# Recognizing a mixed polar and nonpolar surface on a Roadblock/LAMTOR2 domain

A surface that mixes hydrocarbon with charge poses a double problem: a binder must cover the nonpolar groups while finding partners for the polar groups it takes away from water. The site studied here, on a Roadblock/LAMTOR2 domain-containing protein from Methanonatronarchaeia, offered both kinds of chemistry, along with exposed backbone. All structures were generated by a model, and all effects on binding were predicted from those structures, with nothing measured.

Target sequence: MNNDSGVQGYGGKGFSEIDSVLDELVEIEGVKACILYRVDGTPISIKLSGEPVGFSRLINWMENEVKYVMNEIQKRDLDSIVFTFNEMTVFFYPSSRSTVLTTVTDKDVHSQLISIESKRVTEIIGDCVR

Starting binder sequence: NPPTLGEPITERDIRKQERVVRKSRAHLEAAERAGADPEYVAQLRVTHQQLQHLLALSKQALRENQQ

Predicted structure:
Amino acid sequence: MNNDSGVQGYGGKGFSEIDSVLDELVEIEGVKACILYRVDGTPISIKLSGEPVGFSRLINWMENEVKYVMNEIQKRDLDSIVFTFNEMTVFFYPSSRSTVLTTVTDKDVHSQLISIESKRVTEIIGDCVR
Amino acid sequence: NPPTLGEPITERDIRKQERVVRKSRAHLEAAERAGADPEYVAQLRVTHQQLQHLLALSKQALRENQQ
């Protein structure tokens, strides 16, 4: 019986599963942060793999960029947007109509692995959040 | 403009972080008032606390830069 306890809205998935898969993603070699954003720029979940202060300016920048990024993804029907900086790469993957999965990595990360895992994670998020 | 990660934290960065913390608090409080999914509210609370901690660390870094 799928509702013995009167709980279950997402096919057995909830925010605890989102938290778990973000932990998995941030543990990939070269990944420095995984942040689930609302499209208005407010974060829902933050996973960091290093010293937090180094990411303060990036988090501030991402707050301003998330709405722009999501508009461009939707307008141009993109799968993702990637920003390459001198010391890092930032991947933005839409995870639902209202959320964006953001992954910050070293420049030498395995991009194909990031793409595969990010798509898996966004599918899980999309089952939980509209 | 993309961020320059090697540069020291500035007072402007602190003000931006304070806005993010305020927005996070507002988001959490709105979700609580609306009776949103308890797991979602719990996640927002954790995230708000993380942002407060990040702000505290950034303020300490600024103080050290000014010495």

The binder, 67 residues long, had a leading loop followed by two helices. Each candidate was built from the best design so far, called the reference, and compared with it. Substitutions were always made in the binder.

## The target's Ile44 strand and charged side chains

The first candidate had arginine in place of Tyr40, Gln43 and Thr47. Tyr40 had rested on target Phe15 and Ile44, Gln43 had hydrogen-bonded to target Ser45, and Thr47 had lain against target Pro43, Ile44 and Ile46, bonding to the Ile44 backbone. Computed binding went down sharply. The model could not place the binder reliably, probably because long, charged side chains suited this largely nonpolar patch poorly.

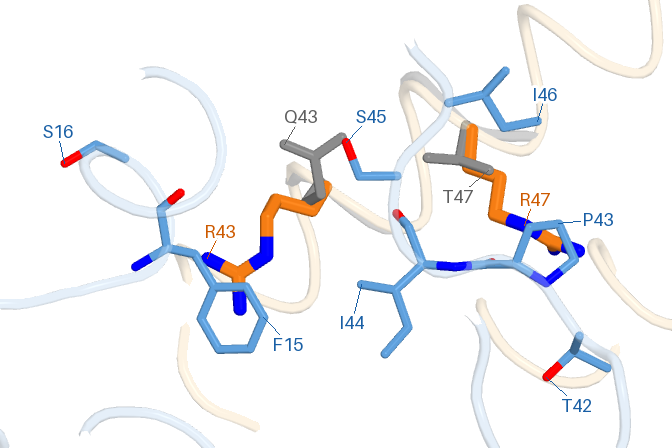
Arginine in place of Thr47 and Gln43, overlaid on the earlier design's pose near target Phe15 and Pro43 to Ile46, with old side chains gray, new ones orange and target residues blue. These views use one predicted model apiece and draw its polar contacts as dashes; the text goes by what most predictions agree on, which may be fewer bonds.

Next came leucine in place of Glu7, methionine in place of Lys23 and valine in place of Leu54. Glu7 and Lys23 had formed salt bridges with target Arg57 and Glu63, respectively, and Leu54 had touched target Pro52. The result was a predicted loss. Leu7 only grazed Arg57, Met23 lay on target Thr42, and Val54 met target Ser56. Giving up the charge pairs may have contributed, as may the loss of hydrogen bonds from binder Asp13 and Ser58.

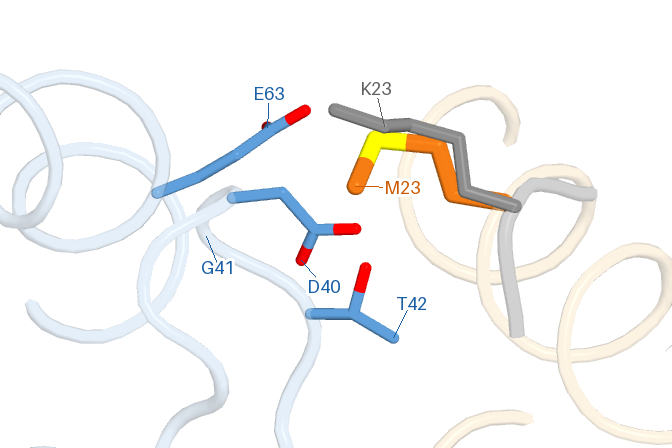
Methionine in place of Lys23, with target Asp40, Gly41, Thr42 and Glu63.

Another candidate carried tryptophan in place of Thr4, leucine in place of Gln43 and isoleucine in place of Thr47. These residues had hydrogen-bonded to target Arg57, Ser45 and Ile44, respectively, Thr4 through its backbone. By the model, it was far less likely to bind. No dependable pose emerged. Hydrocarbon alone seemed insufficient along the strand, where leucine and isoleucine could offer no side-chain hydrogen bonds, although the bulky tryptophan may also have interfered.

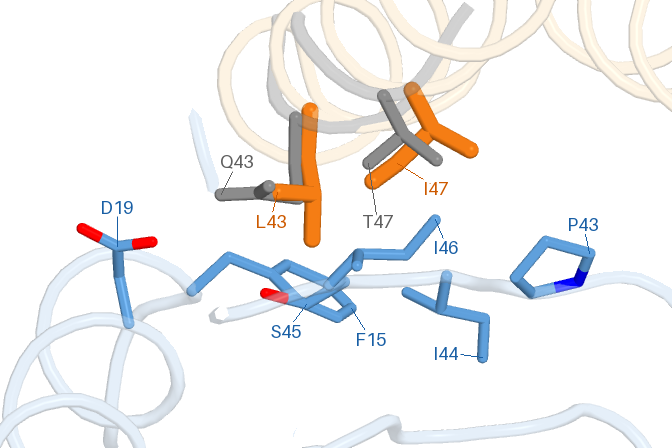
Isoleucine in place of Thr47 and leucine in place of Gln43, with target Phe15, Asp19 and Pro43 to Ile46.

## The first helix beside target Asn60 and Glu63

Isoleucine in place of Lys16 was paired with threonine in place of Val20. The old residues had leaned on target Asn60 and Glu63, respectively. Predicted binding improved, and both substitutions entered the reference. Ile16 kept the Asn60 contact, while Thr20 added a hydrogen bond to Glu63, which lost its salt bridge with binder Lys23. Threonine supplies a hydroxyl within valine's shape, a plausible match for a carboxylate, but the two contributions were not separated.

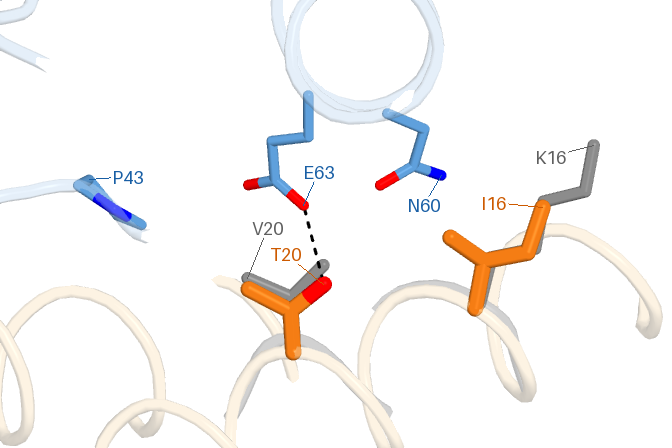
Threonine in place of Val20 and isoleucine in place of Lys16, with target Pro43, Asn60 and Glu63.

## The surfaces around target Phe15, Pro52 and Arg57

The following candidate had aspartate in place of Glu7, glutamine in place of Asp37 and phenylalanine in place of Gln43. In the reference, Glu7 paired with target Arg57, Asp37 lay on target Tyr10 and Gly11, and Gln43 touched target Phe15. Computed binding fell. Asp7 preserved the salt bridge, Gln37 merely brushed Phe15, and Phe43 spread across target Phe15, Ile18, Asp19, Ile44 and Ser45. Wider contact was evidently not enough, perhaps because the ring screened Asp19 from water without bonding to it.

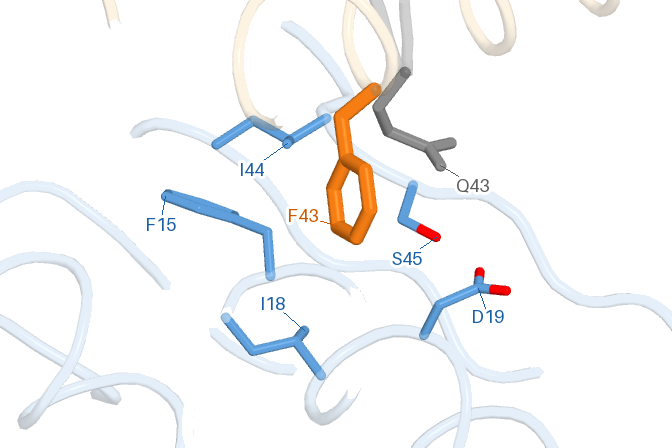
Phenylalanine in place of Gln43, with target Phe15, Ile18, Asp19, Ile44 and Ser45.

Leucine in place of Ile16 accompanied lysine in place of Glu39. Ile16 had rested on target Asn60, and Glu39 had skimmed target Gly12, Phe15 and Ser16. Predicted binding was essentially unchanged, so the reference stood. Leu16 still met Asn60, and Lys39 remained at the fringe, where surrounding water probably made the charge reversal tolerable.

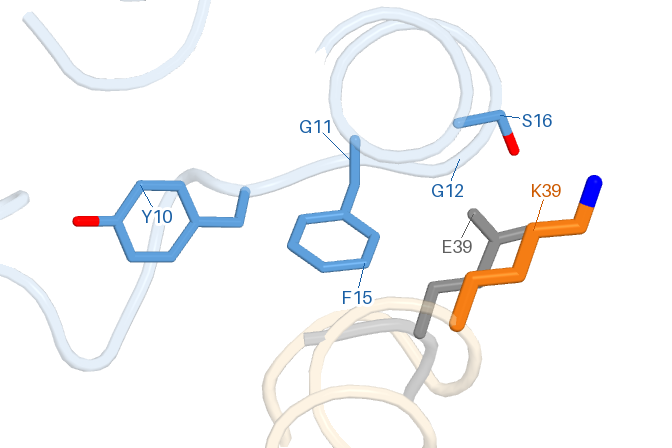
Lysine in place of Glu39, with target Tyr10, Gly11, Gly12, Phe15 and Ser16.

A further candidate combined lysine in place of Glu7, aspartate in place of Glu39 and glutamate in place of Leu54. This altered the partner of target Arg57, a faint contact near target Phe15, and the side chain covering target Pro52. A large predicted loss followed. Lys7 hardly reached Arg57, Asp39 stayed peripheral, and Glu54 lay against target Phe55, while binder Leu57 left target Pro52 and Val53. Like charges near Arg57 and a carboxylate on a nonpolar surface were both plausible penalties.

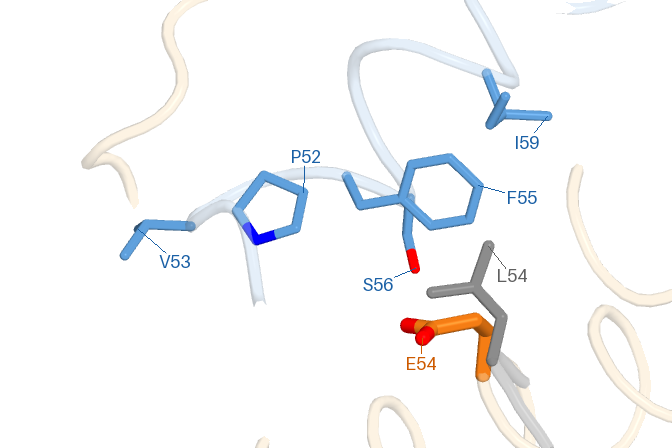
Glutamate in place of Leu54, with target Pro52, Val53, Phe55, Ser56 and Ile59.

Aromatic rings came next: phenylalanine in place of Arg19 and Tyr40, and tryptophan in place of Glu39. Arg19 had hydrogen-bonded to target Asn64, Tyr40 had covered target Tyr10 and Phe15, and Glu39 had made only glancing contacts. The model judged this candidate less likely to bind. Phe19 found no lasting partner, Trp39 touched target Ser16, and Phe40 kept the tyrosine's contacts. The rings apparently gained too little to offset lost hydrogen bonds, including one from binder Asp13's backbone to target Asn60.

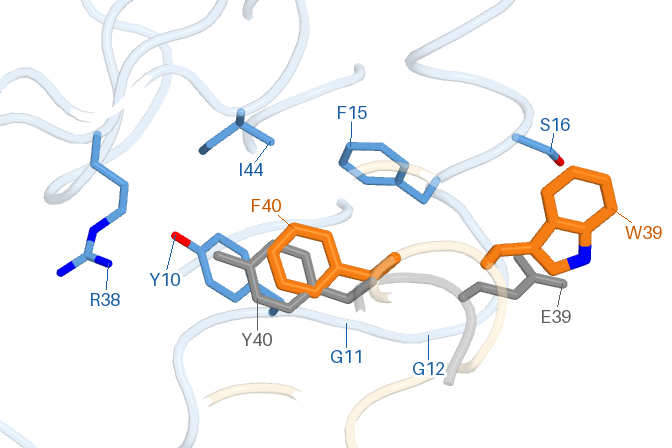
Phenylalanine in place of Tyr40 and tryptophan in place of Glu39, with target Tyr10, Phe15, Ser16, Arg38 and Ile44.

Phenylalanine in place of Gln43 was then joined by alanine in place of Leu54, changing residues that had touched target Phe15 and Pro52, respectively. Predicted binding was greatly reduced. Phe43 again reached target Asp19 and its neighbors, while Ala54 scarcely met Pro52. New salt bridges from binder Arg19 and Lys23 to target Glu63 did not compensate. Lost nonpolar cover at position 54 may have compounded a poorly suited ring at position 43.

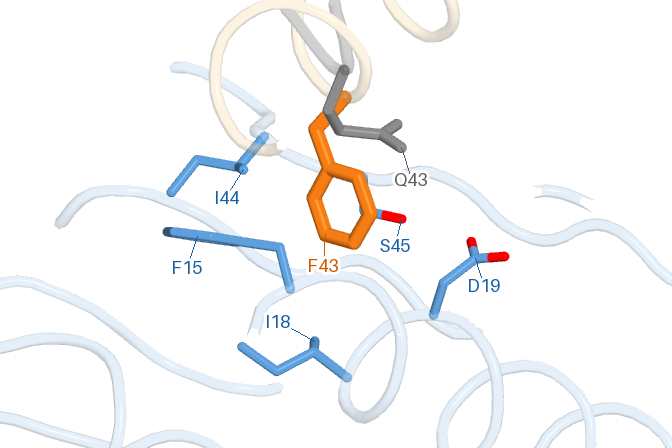
Phenylalanine in place of Gln43, shown against target Phe15, Ile18, Asp19, Ile44 and Ser45.

Another candidate had glutamine in place of both Glu7 and Glu39, and leucine in place of Ala61. Glu7 had paired with target Arg57, while Glu39 and Ala61 had lain just within reach of target Phe15 and Val53, respectively. Computed binding declined. Both glutamines made only faint contact, and Leu61 settled on Val53 as binder Leu57 left it. The missing salt bridge was a likely cost, since an amide cannot supply glutamate's charge.

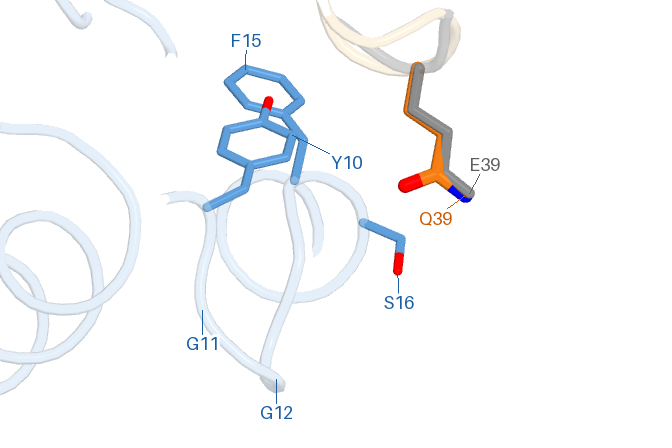
Glutamine in place of Glu39, with target Tyr10, Gly11, Gly12, Phe15 and Ser16.

## Binder position 54 and the target's Ile59 helix

Valine in place of Thr20 came with glycine in place of Gln49 and methionine in place of Leu54. Thr20 had bonded to target Glu63, Gln49 had lacked a stable partner, and Leu54 had covered target Pro52. There was no clear predicted gain or loss. Met54 reached target Pro52, Phe55 and Ile59, and Gly49 stayed clear of the target. Val20 could not form the hydrogen bond, but binder Arg19 and Lys23 paired with Glu63, possibly making up for it.

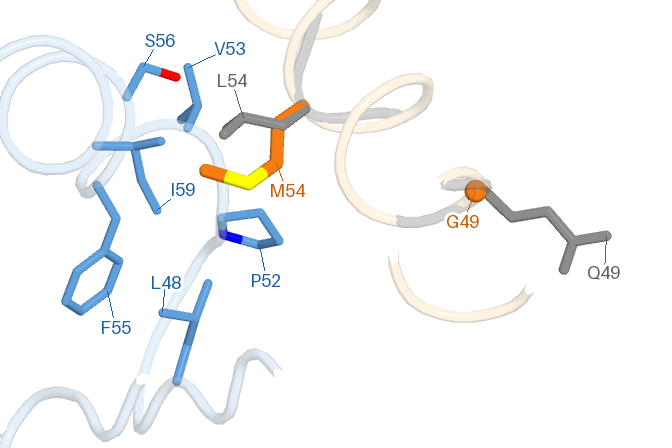
Methionine in place of Leu54 and glycine in place of Gln49, with target Leu48, Pro52, Val53, Phe55, Ser56 and Ile59.

Methionine in place of Leu54 also appeared with arginine in place of Thr4. Leu54 had rested on target Pro52, whereas Thr4 had no persistent contact in this reference. Predicted binding held level, and neither substitution was kept. Arg4 likewise found no partner, and Met54 touched target Pro52 and Ile59. Methionine seemed an adequate stand-in for leucine, being similarly large and nonpolar.

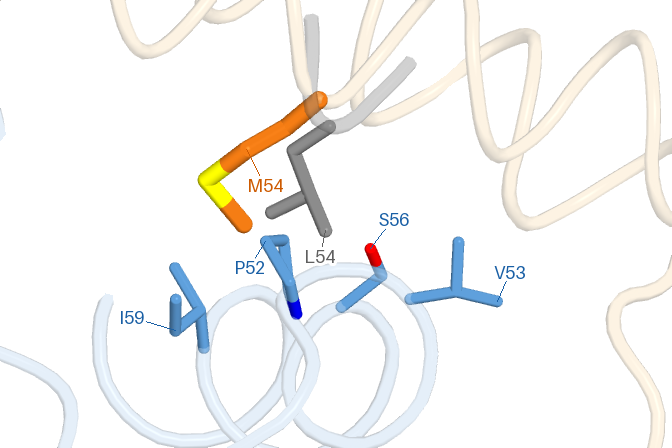
Methionine in place of Leu54, with target Pro52, Val53, Ser56 and Ile59.

## The binder's leading loop and first helix

The next candidate carried arginine in place of Thr4, leucine in place of Gln17 and phenylalanine in place of His27. Thr4 had been unengaged, Gln17 had brushed target Ser56 and Asn60, and His27 had lain on target Arg38 and Thr42, hydrogen-bonding to target Asp40 and Thr42. Computed binding went up, and this became the reference.

Phe27 lay against target Gly6, Val7 and Arg38, Leu17 lightly touched target Ser56, Ile59 and Asn60, and the Arg4 backbone bonded to target Arg57. Binder Lys23 also regained its salt bridge with target Glu63. Added nonpolar contact may have outweighed histidine's hydrogen bonds. Arg4 had brought no gain alongside Met54, but no substitution here could be credited alone.

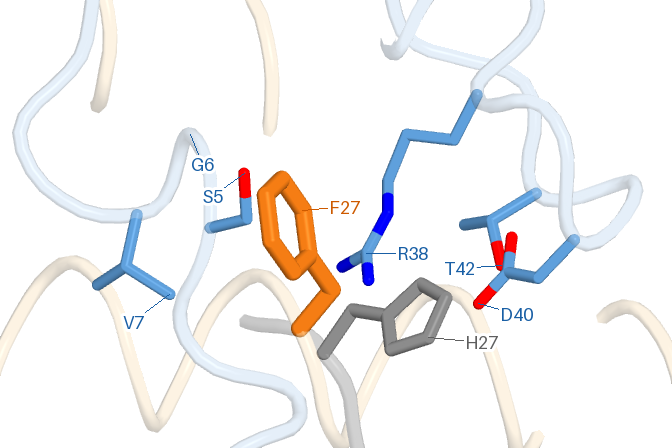
Phenylalanine in place of His27, with target Ser5, Gly6, Val7, Arg38, Asp40 and Thr42.

Serine in place of Leu17, valine in place of Ser24 and phenylalanine in place of Ala31 followed. The old residues had made light contact near target Ile59, Thr42 and Val7, respectively. By the model, binding became much less likely. Ser17 bonded to target Asn60 and Val24 met target Pro43, but Phe31 found no stable partner. Binder Leu5, Phe27 and Leu54 each lost a contact, suggesting that the changes had disturbed how the binder sat.

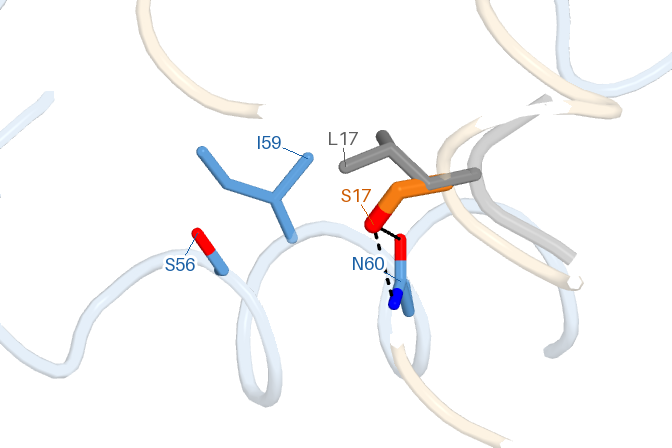
Serine in place of Leu17, with target Ser56, Ile59 and Asn60.

Methionine in place of Leu5 was combined with alanine in place of Leu57. Leu5 had nestled against target Leu58 and Met88, while Leu57 no longer had a consistent contact. Computed binding stayed about where it was. Met5 kept both partners and Ala57 touched target Val53, so this pair probably conserved the nonpolar fit.

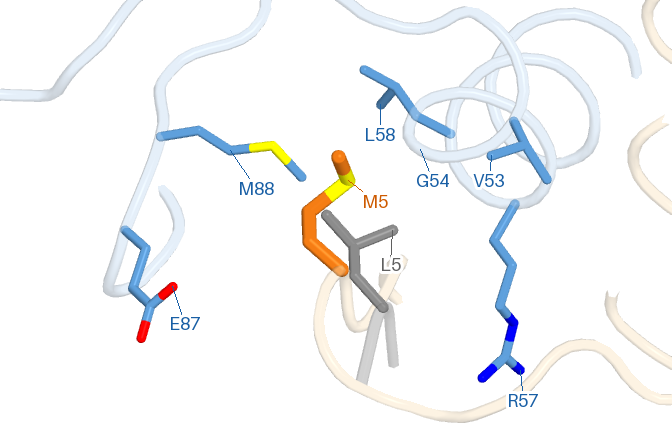
Methionine in place of Leu5, with target Val53, Gly54, Arg57, Leu58, Glu87 and Met88.

## The margins of the site and target Ile44

Alanine in place of Leu57 was also tried with arginine in place of Gln60, neither old residue having held a lasting contact. The model found this candidate about as likely to bind as the reference. The new side chains were equally unengaged, which presumably explained the indifference.

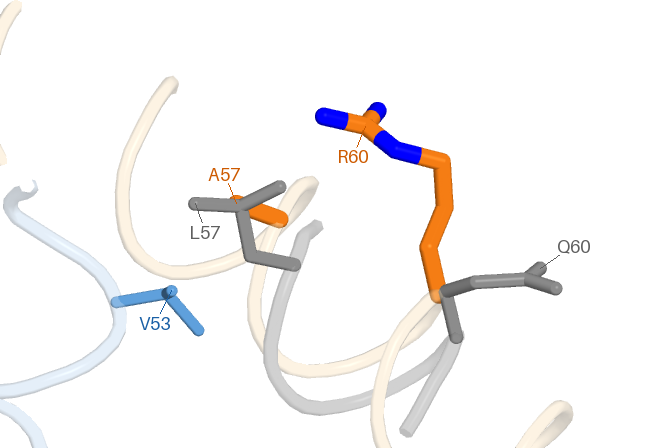
Alanine in place of Leu57 and arginine in place of Gln60, with target Val53.

Another candidate had glutamine in place of Asn1, serine in place of Thr20 and methionine in place of Phe27. Asn1 had bonded through its backbone to target Trp61, Thr20 had engaged target Pro43 and Glu63, and Phe27 had covered target Gly6, Val7 and Arg38. Predicted binding showed no real change. Gln1 only grazed Trp61, but Ser20 kept the Glu63 hydrogen bond and Met27 lay on target Arg38 and Thr42. A ring therefore seemed dispensable at position 27.

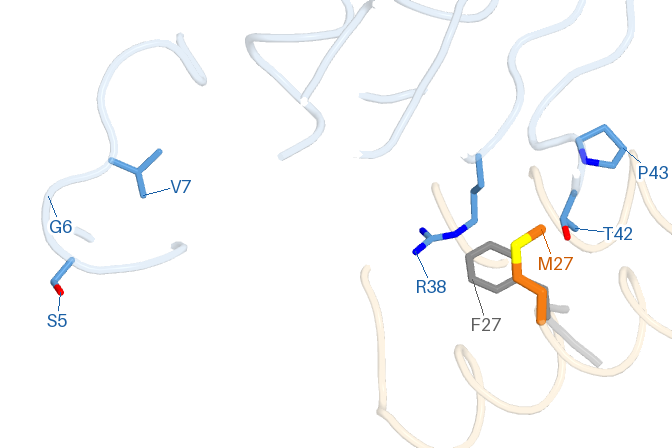
Methionine in place of Phe27, with target Ser5, Gly6, Val7, Arg38, Thr42 and Pro43.

Leucine in place of Glu7 then came with serine in place of Ala36 and glutamine in place of Leu44. The old residues had engaged target Arg57, Gln8 and Ile44, respectively. The predicted loss was large. Leu7 touched Arg57 without a salt bridge, Ser36 lost hold of Gln8, and Gln44 scarcely reached target Pro43 and Ile44. Binder Phe27 and Tyr40 also left target Val7 and Tyr10. Weakening a charge pair and the nonpolar center together was the likely cause.

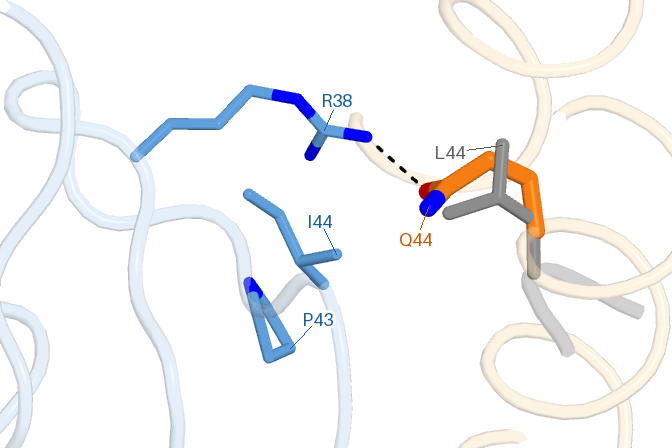
Glutamine in place of Leu44, with target Arg38, Pro43 and Ile44.

## The interface as a whole

The best design overall differed from the start at Arg4, Ile16, Leu17, Thr20 and Phe27. Its predicted binding was improved, and the model placed it on the target with confidence.

Final binder sequence: NPPRLGEPITERDIRILERTVRKSRAFLEAAERAGADPEYVAQLRVTHQQLQHLLALSKQALRENQQ

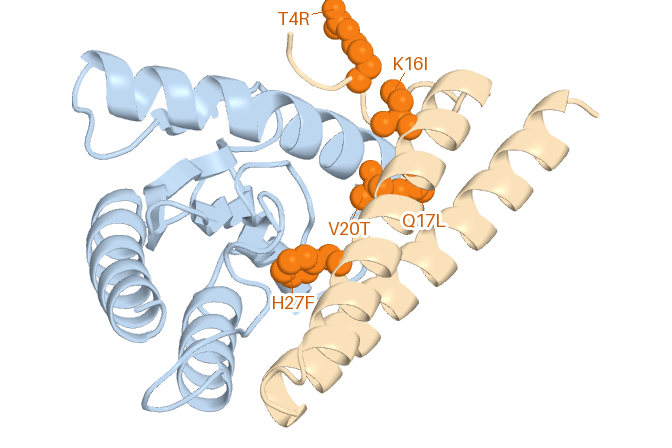
The final complex, with the target pale blue, the binder pale orange and the side chains that differ from the start as orange spheres.

Because substitutions came in groups, preferences at individual positions remained inferences. At the center, the predictions favored binder Leu44, Thr47 and Leu51 over target Pro43, Ile44 and Ile46, with Thr47 and Gln50 bonding to the strand's backbone. They also favored glutamine at binder position 43, tyrosine at 40 against target Tyr10 and Phe15, and leucine or methionine at 54, near target Phe55 and Ile59.

In the binder's loop, the favored arrangement set Pro2 and Pro3 on target Phe85, leucine or methionine at position 5 on target Leu58 and Met88, and Glu7 opposite target Arg57, supported by Asp13 from the first helix. That helix fared best with aliphatic residues at 16 and 17 and phenylalanine or methionine at 27. Target Glu63 was well served by a small hydroxyl-bearing residue at 20, with Lys23 nearby, though valine was tolerated.

The predictions disfavored every candidate that replaced binder Glu7, Gln43 or Thr47, shortened or charged position 54, or made position 44 polar. Arginines clustered over the target's strand and large rings added merely to fill space were likewise things to avoid.